# Minibinder design against a Xanthomonadaceae nucleotidyltransferase domain-containing protein

Target sequence: MNALNVLALPQVLMRLEQVRVSLEGARTYLFGSITTGRRPAGDLDVLVVCADDVDSDRARKIMSSVCADYPVHLMIMTFAEEAELEFIAGVNAIEVDGRNA

Starting binder sequence: SNPGENLSAGTMLPLLARIVGRIMKDPDPTLAIKIFEKYADGIKEYAKDAKDPKRKAVKEALEAVEKAINQ

The predicted pose of the binder on its target:
Amino acid sequence: MNALNVLALPQVLMRLEQVRVSLEGARTYLFGSITTGRRPAGDLDVLVVCADDVDSDRARKIMSSVCADYPVHLMIMTFAEEAELEFIAGVNAIEVDGRNA
Amino acid sequence: SNPGENLSAGTMLPLLARIVGRIMKDPDPTLAIKIFEKYADGIKEYAKDAKDPKRKAVKEALEAVEKAINQ
């Protein structure tokens, strides 16, 4: 049992909420094992969808601290790229923000 | 940094599957191919030595994308 499995998901979610305001304009999602009803054995798949490449570069820098503290596999797309692939729907990604729309 | 460096096999496989699906279904797959090209070098490096089942699966998915591009 590694330390991530004990409390990692709530801690990662809290960290993602903390950085969300710094990721203004971007949308953040989880995918992978969470969509199968299993916790990851030691990592989480995170998707950040940004407006363009400049925002993607900024998001990568902001997310680097999360990836340094937790075993997060980070994917960053632009909105145009996500729309082309329909990736969110394709992997049943769940938005972290949880905003009541 | 290289977009493909931070990806796992669990991310590469669904990404490649979505790309293949778009190339095969879309009359104009130009954007899907550009997205593939963005990640291709990192994914190819991961799959270069197919020593285990995860790398082998990624290699096979890569080959499916390349086959779809050539149709």

All structures and binding effects described here were computed, and none was measured.

## Trial 1: Pro14 to Leu and Ile35 to His

The starting binder served as the first baseline. Its Pro14, in helix 1, rested against the target's Val91, while Ile35, in helix 2, lay against the target's Glu81, Glu84 and Leu85. With leucine at 14 and histidine at 35, predicted affinity fell sharply, and no reliable binding mode emerged. A polar ring may have fitted poorly where isoleucine had covered Leu85, or leucine may have crowded Val91, but the two effects could not be separated.

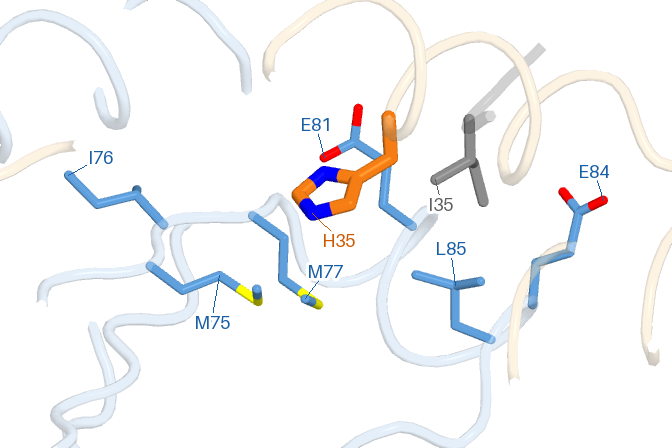
Ile35 to His near target Met75, Glu81, Glu84 and Leu85, with the old side chain in gray, the new one in orange and target residues in blue. Throughout, dashed lines are the polar contacts of just the one model drawn; the text follows the consensus of the predictions, so the two can differ.

## Trial 2: Leu31 to Val

Leu31, in the binder's second helix, leaned on the target's Glu84. Valine here was predicted to impair binding. It still touched Glu84, but being shorter, it probably covered less of the glutamate's nonpolar stem.

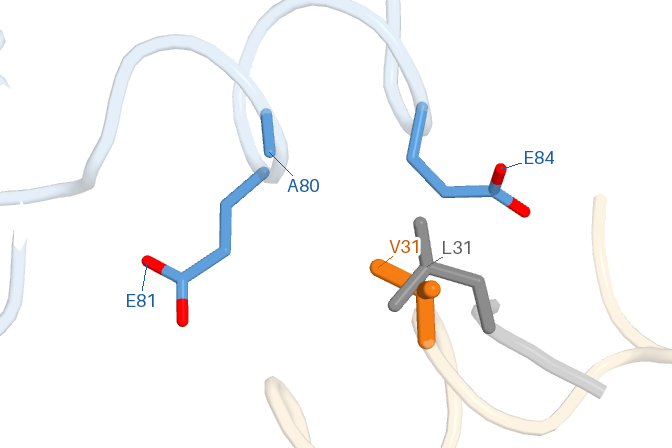
Leu31 to Val, with target Ala80, Glu81 and Glu84.

## Trial 3: Ser1 to Lys

At the tip of the binder's N-terminal loop, Ser1 only grazed the target's Arg60. Predicted affinity held steady when it became lysine. The new side chain found no lasting partner on the target, and the lost contact had probably contributed little. The baseline kept its serine.

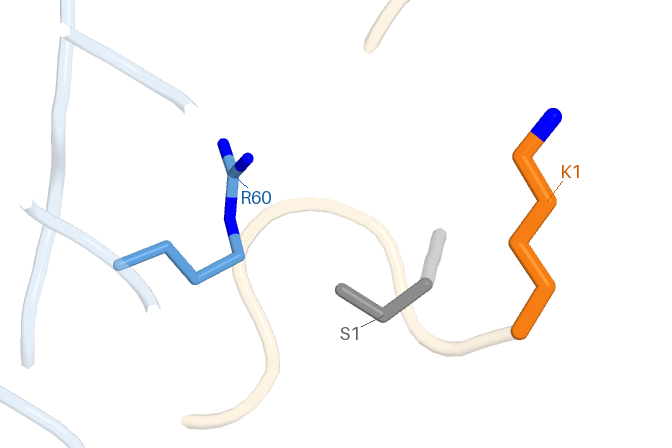
Ser1 to Lys, with target Arg60.

## Trial 4: Leu7 to His and Lys38 to Ala

The binder's loop residue Leu7 lay against Met75 on a target strand, and Lys38, in helix 2, formed a salt bridge with the target's Glu81. Changing them to histidine and alanine was expected to hurt binding badly. The variant could not be placed on the target with confidence. It had made a hydrophobic contact residue more polar and removed a charge partner, and either could have been responsible.

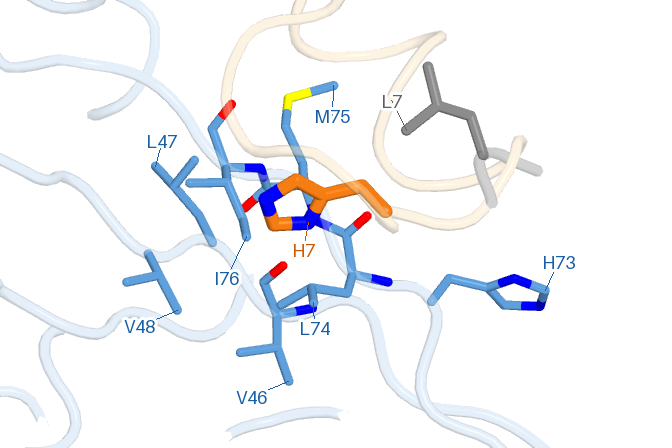
Leu7 to His, with the variant overlaid on the earlier design's pose, near target His73, Leu74, Met75 and Ile76.

## Trial 5: Ser1 to Trp

The binder's Ser1, with its faint contact to the target's Arg60, was replaced by tryptophan. Predicted affinity was essentially unchanged. The large ring spread over the target's Asp57, Arg60 and Ile76, but the binder's Thr11 lost its hydrogen bond to the target's Asp45. Gain and loss may have cancelled, and the change was not kept.

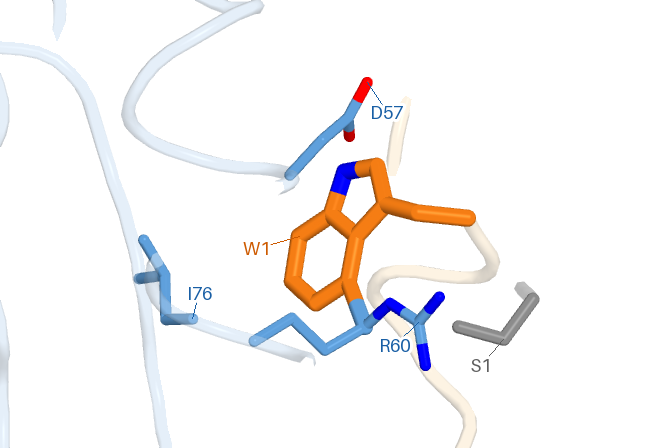
Ser1 to Trp, with target Asp57, Arg60 and Ile76.

## Trial 6: Arg18 to Asn

From the binder's first helix, Arg18 hydrogen-bonded to the backbone of the target's Leu85 and lay against its Gly90. Asparagine brought a large decrease in predicted affinity and left no dependable model of the complex. Short, polar and a poor helix former, it may have weakened helix 1 while offering little nonpolar surface to the target.

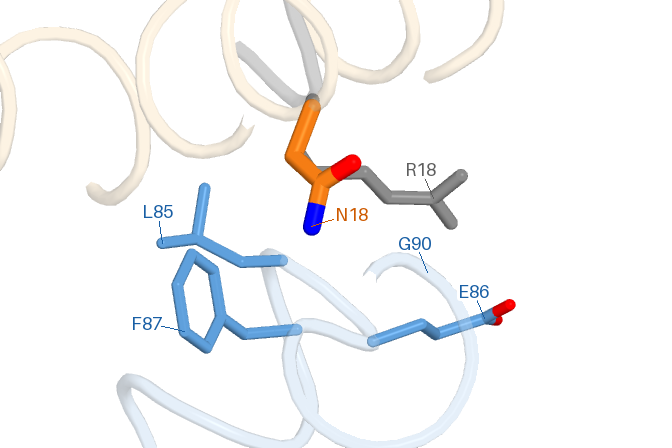
Arg18 to Asn, with target Leu85, Glu86, Phe87 and Gly90.

## Trial 7: Ile19 to Pro and Lys38 to Arg

The binder's Ile19, in helix 1, sat against the target's Leu85, and Lys38 paired with the target's Glu81. Proline at 19 together with arginine at 38 was predicted to impair binding severely, and the binder's placement became uncertain. Proline was the likelier cause, since it disrupts backbone hydrogen bonding within a helix whereas arginine retains the positive charge, but neither change was tested alone.

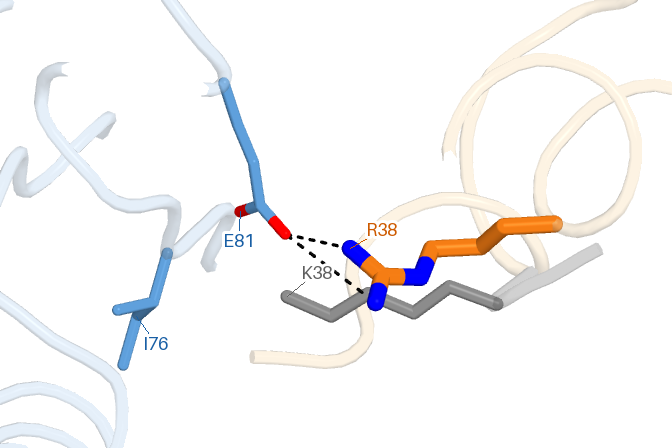
Lys38 to Arg, with target Ile76 and Glu81.

## Trial 8: Pro14 to Ala

The binder's Pro14, which touched the target's Val91, was changed to alanine. Predicted affinity rose, and this variant became the baseline. Ala14 met the target's Phe87 instead of Val91. Restoring a backbone NH may have made helix 1 more regular, while the small methyl group could fit close to the aromatic ring.

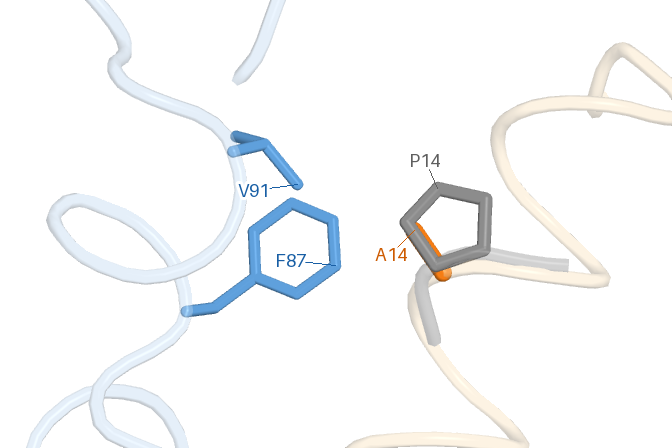
Pro14 to Ala, with target Phe87 and Val91.

## Trial 9: Leu15 to Ile

Leu15, in the binder's first helix, made a hydrophobic contact with the target's Met75. Swapping it for isoleucine was expected to hurt binding. Ile15 still touched Met75 and also reached the target's Leu85, so no missing contact explained the result. Branching next to the backbone may have suited the helix or the local packing less well.

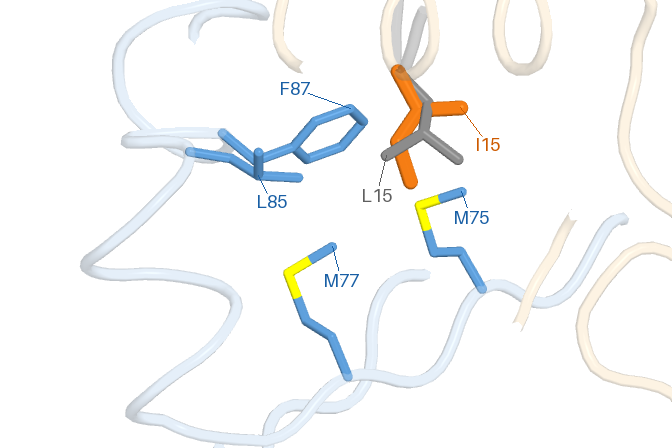
Leu15 to Ile, with target Met75, Met77, Leu85 and Phe87.

## Trial 10: Arg18 to Leu and Val20 to Tyr

In the baseline, Arg18 touched the target's Leu85 and Gly90 and hydrogen-bonded to the Leu85 backbone. Val20, also in helix 1, had no regular contact with the target. With leucine at 18 and tyrosine at 20, predicted affinity increased, and both changes entered the baseline.

Leu18 settled against the target's Phe87, Tyr20 stayed off the interface, and the binder's Asn6 gained a backbone hydrogen bond to the target's His73. Arginine's hydrogen bond thus appeared dispensable. Leucine, unlike the asparagine of trial 6, is hydrophobic and favors helices, which could explain the gain, although a contribution from Tyr20 could not be excluded.

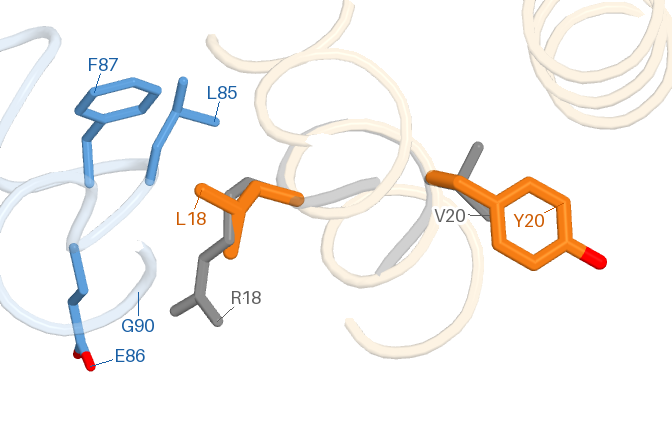
Arg18 to Leu and Val20 to Tyr, with target Leu85, Glu86, Phe87 and Gly90.

## Trial 11: Tyr39 to Phe

Tyr39, in the binder's second helix, lay on the target's Met75 and hydrogen-bonded to the backbone of its Ile76. Phenylalanine, which lacks the hydroxyl, was predicted to improve binding and was carried into the baseline.

The ring stayed on Met75 without the hydrogen bond. Elsewhere, the binder's Lys38 gained a salt bridge with the target's Asp53, while Asn6 lost its backbone bond to the target's His73. The hydroxyl may not have repaid the cost of shedding water, or its removal may have let helix 2 sit more favorably.

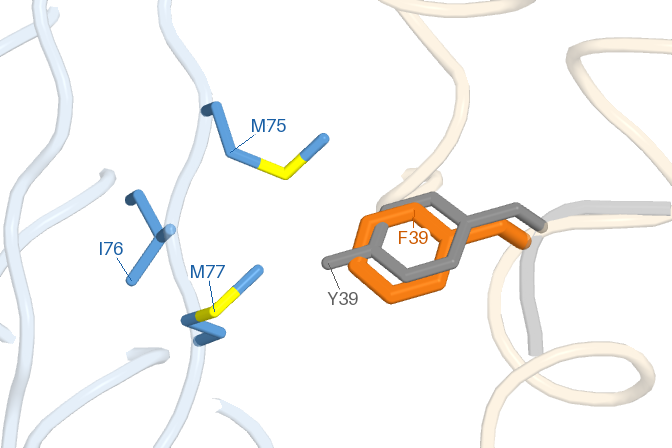
Tyr39 to Phe, with target Met75, Ile76 and Met77.

## Trial 12: Arg22 to Lys

Arg22, in the binder's first helix, held the target's Glu84 through a salt bridge and a hydrogen bond to its backbone. With lysine, predicted affinity stayed about level. Lys22 kept the salt bridge and lay along Glu84 without the backbone bond, suggesting that either long, positive side chain could serve. Arginine remained in the baseline.

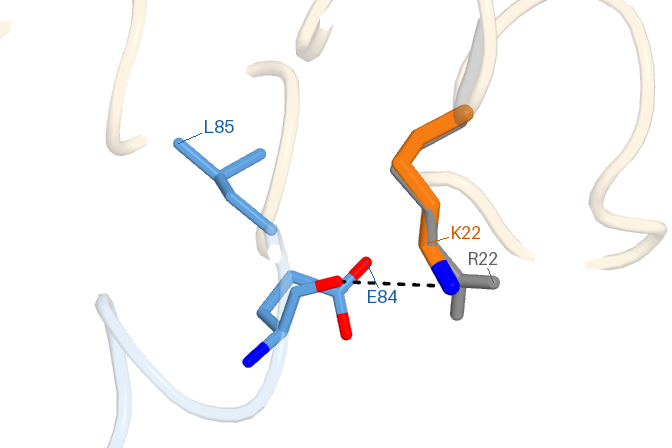
Arg22 to Lys, with target Glu84 and Leu85.

## Trial 13: Gly21 to Asp

Gly21, in helix 1 of the binder, had no persistent contact with the target. Aspartate was expected neither to help nor to hurt, and was not adopted. It too stayed clear of the target, which probably explained why the added charge was tolerated.

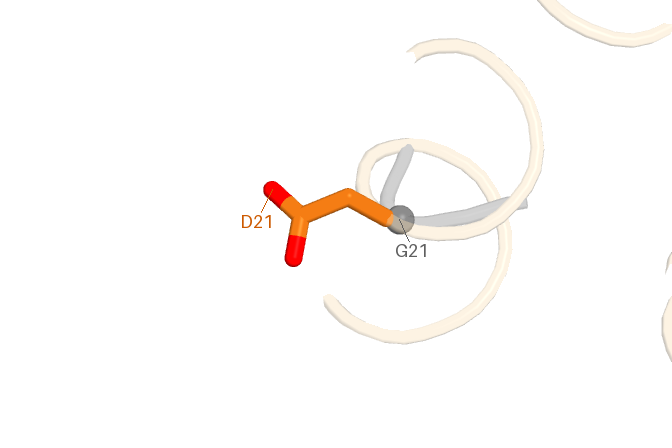
Gly21 to Asp, with no target residue near enough to show.

## Trial 14: Ala40 to Lys

Ala40 lay in the binder's second helix, away from the interface. On changing it to lysine, predicted affinity fell steeply. Lys40 did not engage the target either, but the binder shifted position: Thr11 came off the target's Met75, and Lys38 no longer nestled against the target's Glu81. The contacts did not reveal why this change would move the binder.

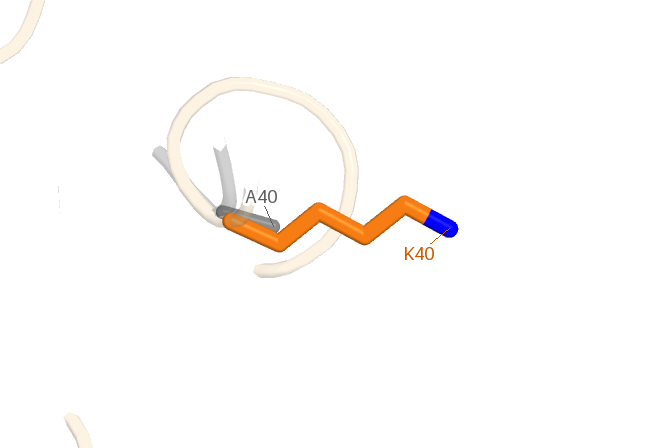
Ala40 to Lys, with the old binder overlaid on the new pose and no target residue near enough to show.

## Trial 15: Ala32 to Ile and Lys38 to Ile

In the binder's second helix, Ala32 just brushed the target's Glu84, while Lys38 lay against the target's Glu81 and formed salt bridges with it and Asp53. Isoleucine at both positions was predicted to impair binding greatly, and no credible bound arrangement was found. Removing the positive charge between these acidic residues was a plausible cause, though extra bulk at 32 could also have interfered.

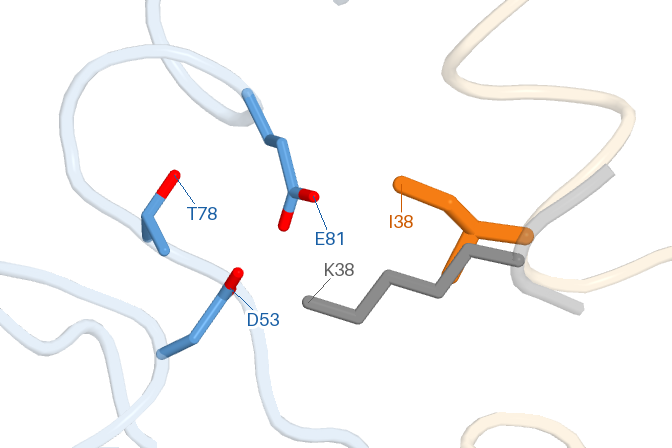
Lys38 to Ile, with target Asp53, Thr78 and Glu81.

## Trial 16: Ala64 to Lys

Ala64 belonged to the binder's third helix and made no sustained contact with the target. Lysine left predicted affinity much as it was. It also remained outside the interface, probably with little influence on it, and was not retained.

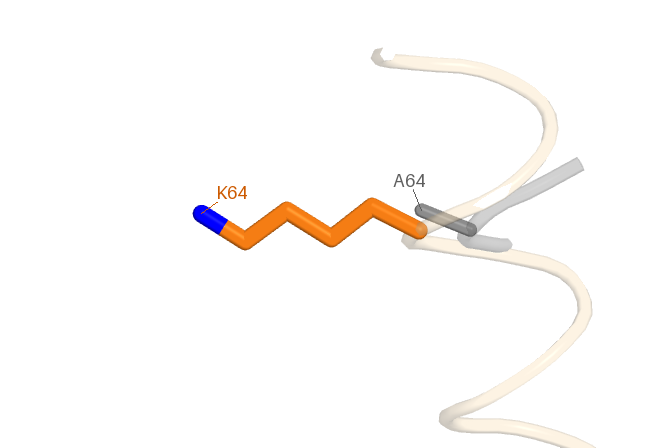
Ala64 to Lys, with no target residue near enough to show.

## Trial 17: Leu7 to Val

Leu7 extended from the binder's N-terminal loop onto the target's Met75. Predicted affinity decreased when it was shortened to valine. Val7 only skimmed the target's His73, and the binder's Thr11 also lost contact with Met75. Leucine's reach seemed necessary to cover the methionine and hold this stretch of the binder in place.

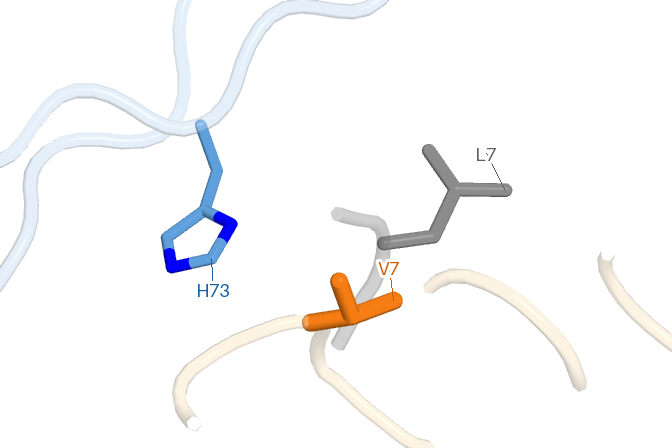
Leu7 to Val, with the old binder overlaid on the new pose, near target His73.

## Trial 18: Pro3 to Phe

Pro3, in the binder's N-terminal loop, made marginal contact with the target's Arg60. Phenylalanine was expected to hurt binding considerably. Its ring lay against Arg60, and the binder's Arg22 drew closer to the target's Glu84, but Asn6 lost its hydrogen bond to the backbone of the target's Val72. Trading a rigid proline for a bulky ring may have unsettled the loop's fit along the target strand.

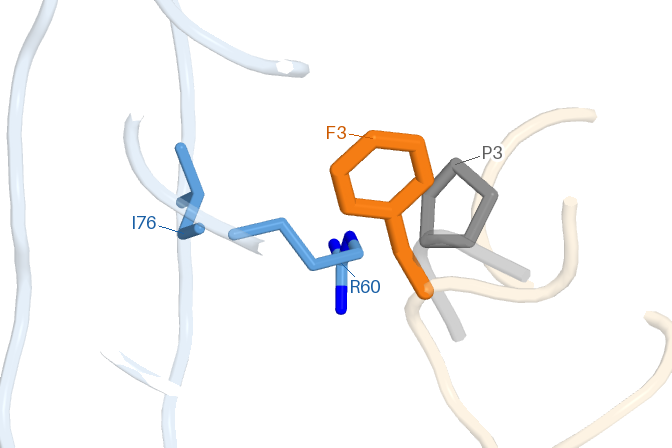
Pro3 to Phe, with target Arg60 and Ile76.

## Trial 19: Arg22 to Lys and Ala40 to Lys

The binder's Arg22, bonded to the side chain and backbone of the target's Glu84, and Ala40, which lay off the interface, both became lysine. Predicted affinity showed no clear change, so the baseline stood. Lys22 rested on Glu84 and kept the salt bridge, while Lys40 found no steady partner on the target. The large penalty for Lys40 alone did not recur. The contacts did not explain the difference, so trial 14 was weak grounds for a general rule about this position.

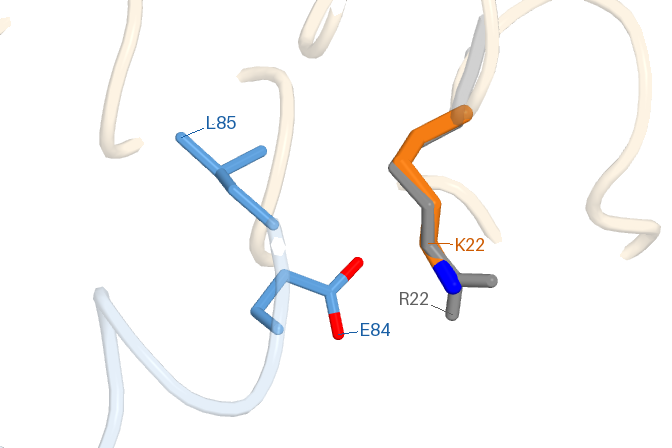
Arg22 to Lys, with target Glu84 and Leu85.

## The final design

The best design was the baseline set in trial 11, carrying Pro14 to Ala, Arg18 to Leu, Val20 to Tyr and Tyr39 to Phe. Its predicted affinity was far higher than that of the starting binder, and its interface was modelled with confidence.

Final binder sequence: SNPGENLSAGTMLALLALIYGRIMKDPDPTLAIKIFEKFADGIKEYAKDAKDPKRKAVKEALEAVEKAINQ

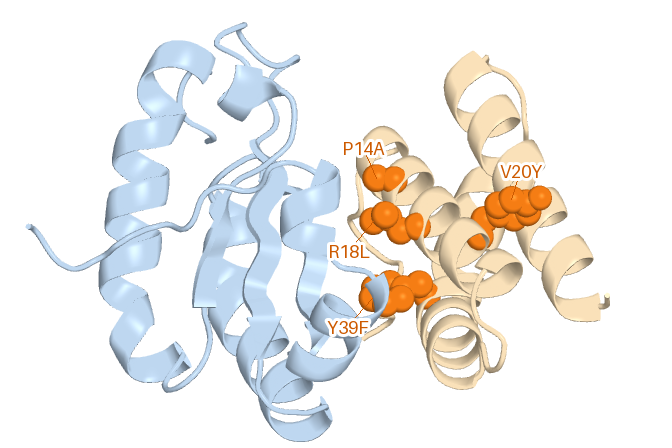
The whole final complex, with the target in pale blue, the binder in pale orange and side chains that differ from the start as orange spheres.

## What this target wants from a binder

The predictions favored hydrophobic coverage of the target's Met75, Leu85 and Phe87. The binder's Leu7, Thr11, Leu15 and Phe39 surrounded Met75, Ile19 and Ile35 covered Leu85, and Leu15 and Leu18 met Phe87. Shape mattered too: leucine was preferred to valine at binder positions 7 and 31 and to isoleucine at 15, alanine to proline at 14, and phenylalanine to tyrosine at 39.

At the target's acidic residues, the favored designs placed long, positive side chains. The binder's Lys38 paired with Asp53 and Glu81, and either arginine or lysine at 22 paired with Glu84. Every variant that replaced Lys38 fared much worse, although each also carried a second change.

The binder's N-terminal segment supplied polar anchors in the final model. Asn6 hydrogen-bonded to the target backbone at Val72 and Leu74, and Ser8 and Thr11 to the target's Asp45. Ser8 also rested on the target's His73, and Thr11 on its Phe31.

The predictions argued against asparagine at binder position 18, phenylalanine at 3 and, less certainly, proline at 19 or histidine at 7 or 35. Lysine at 40 gave conflicting results, and the changes tried at 1, 21 and 64 offered nothing. Added contacts did not by themselves raise predicted affinity, and the better designs gave up hydrogen bonds at 18 and 39 while placing well-fitting nonpolar side chains there.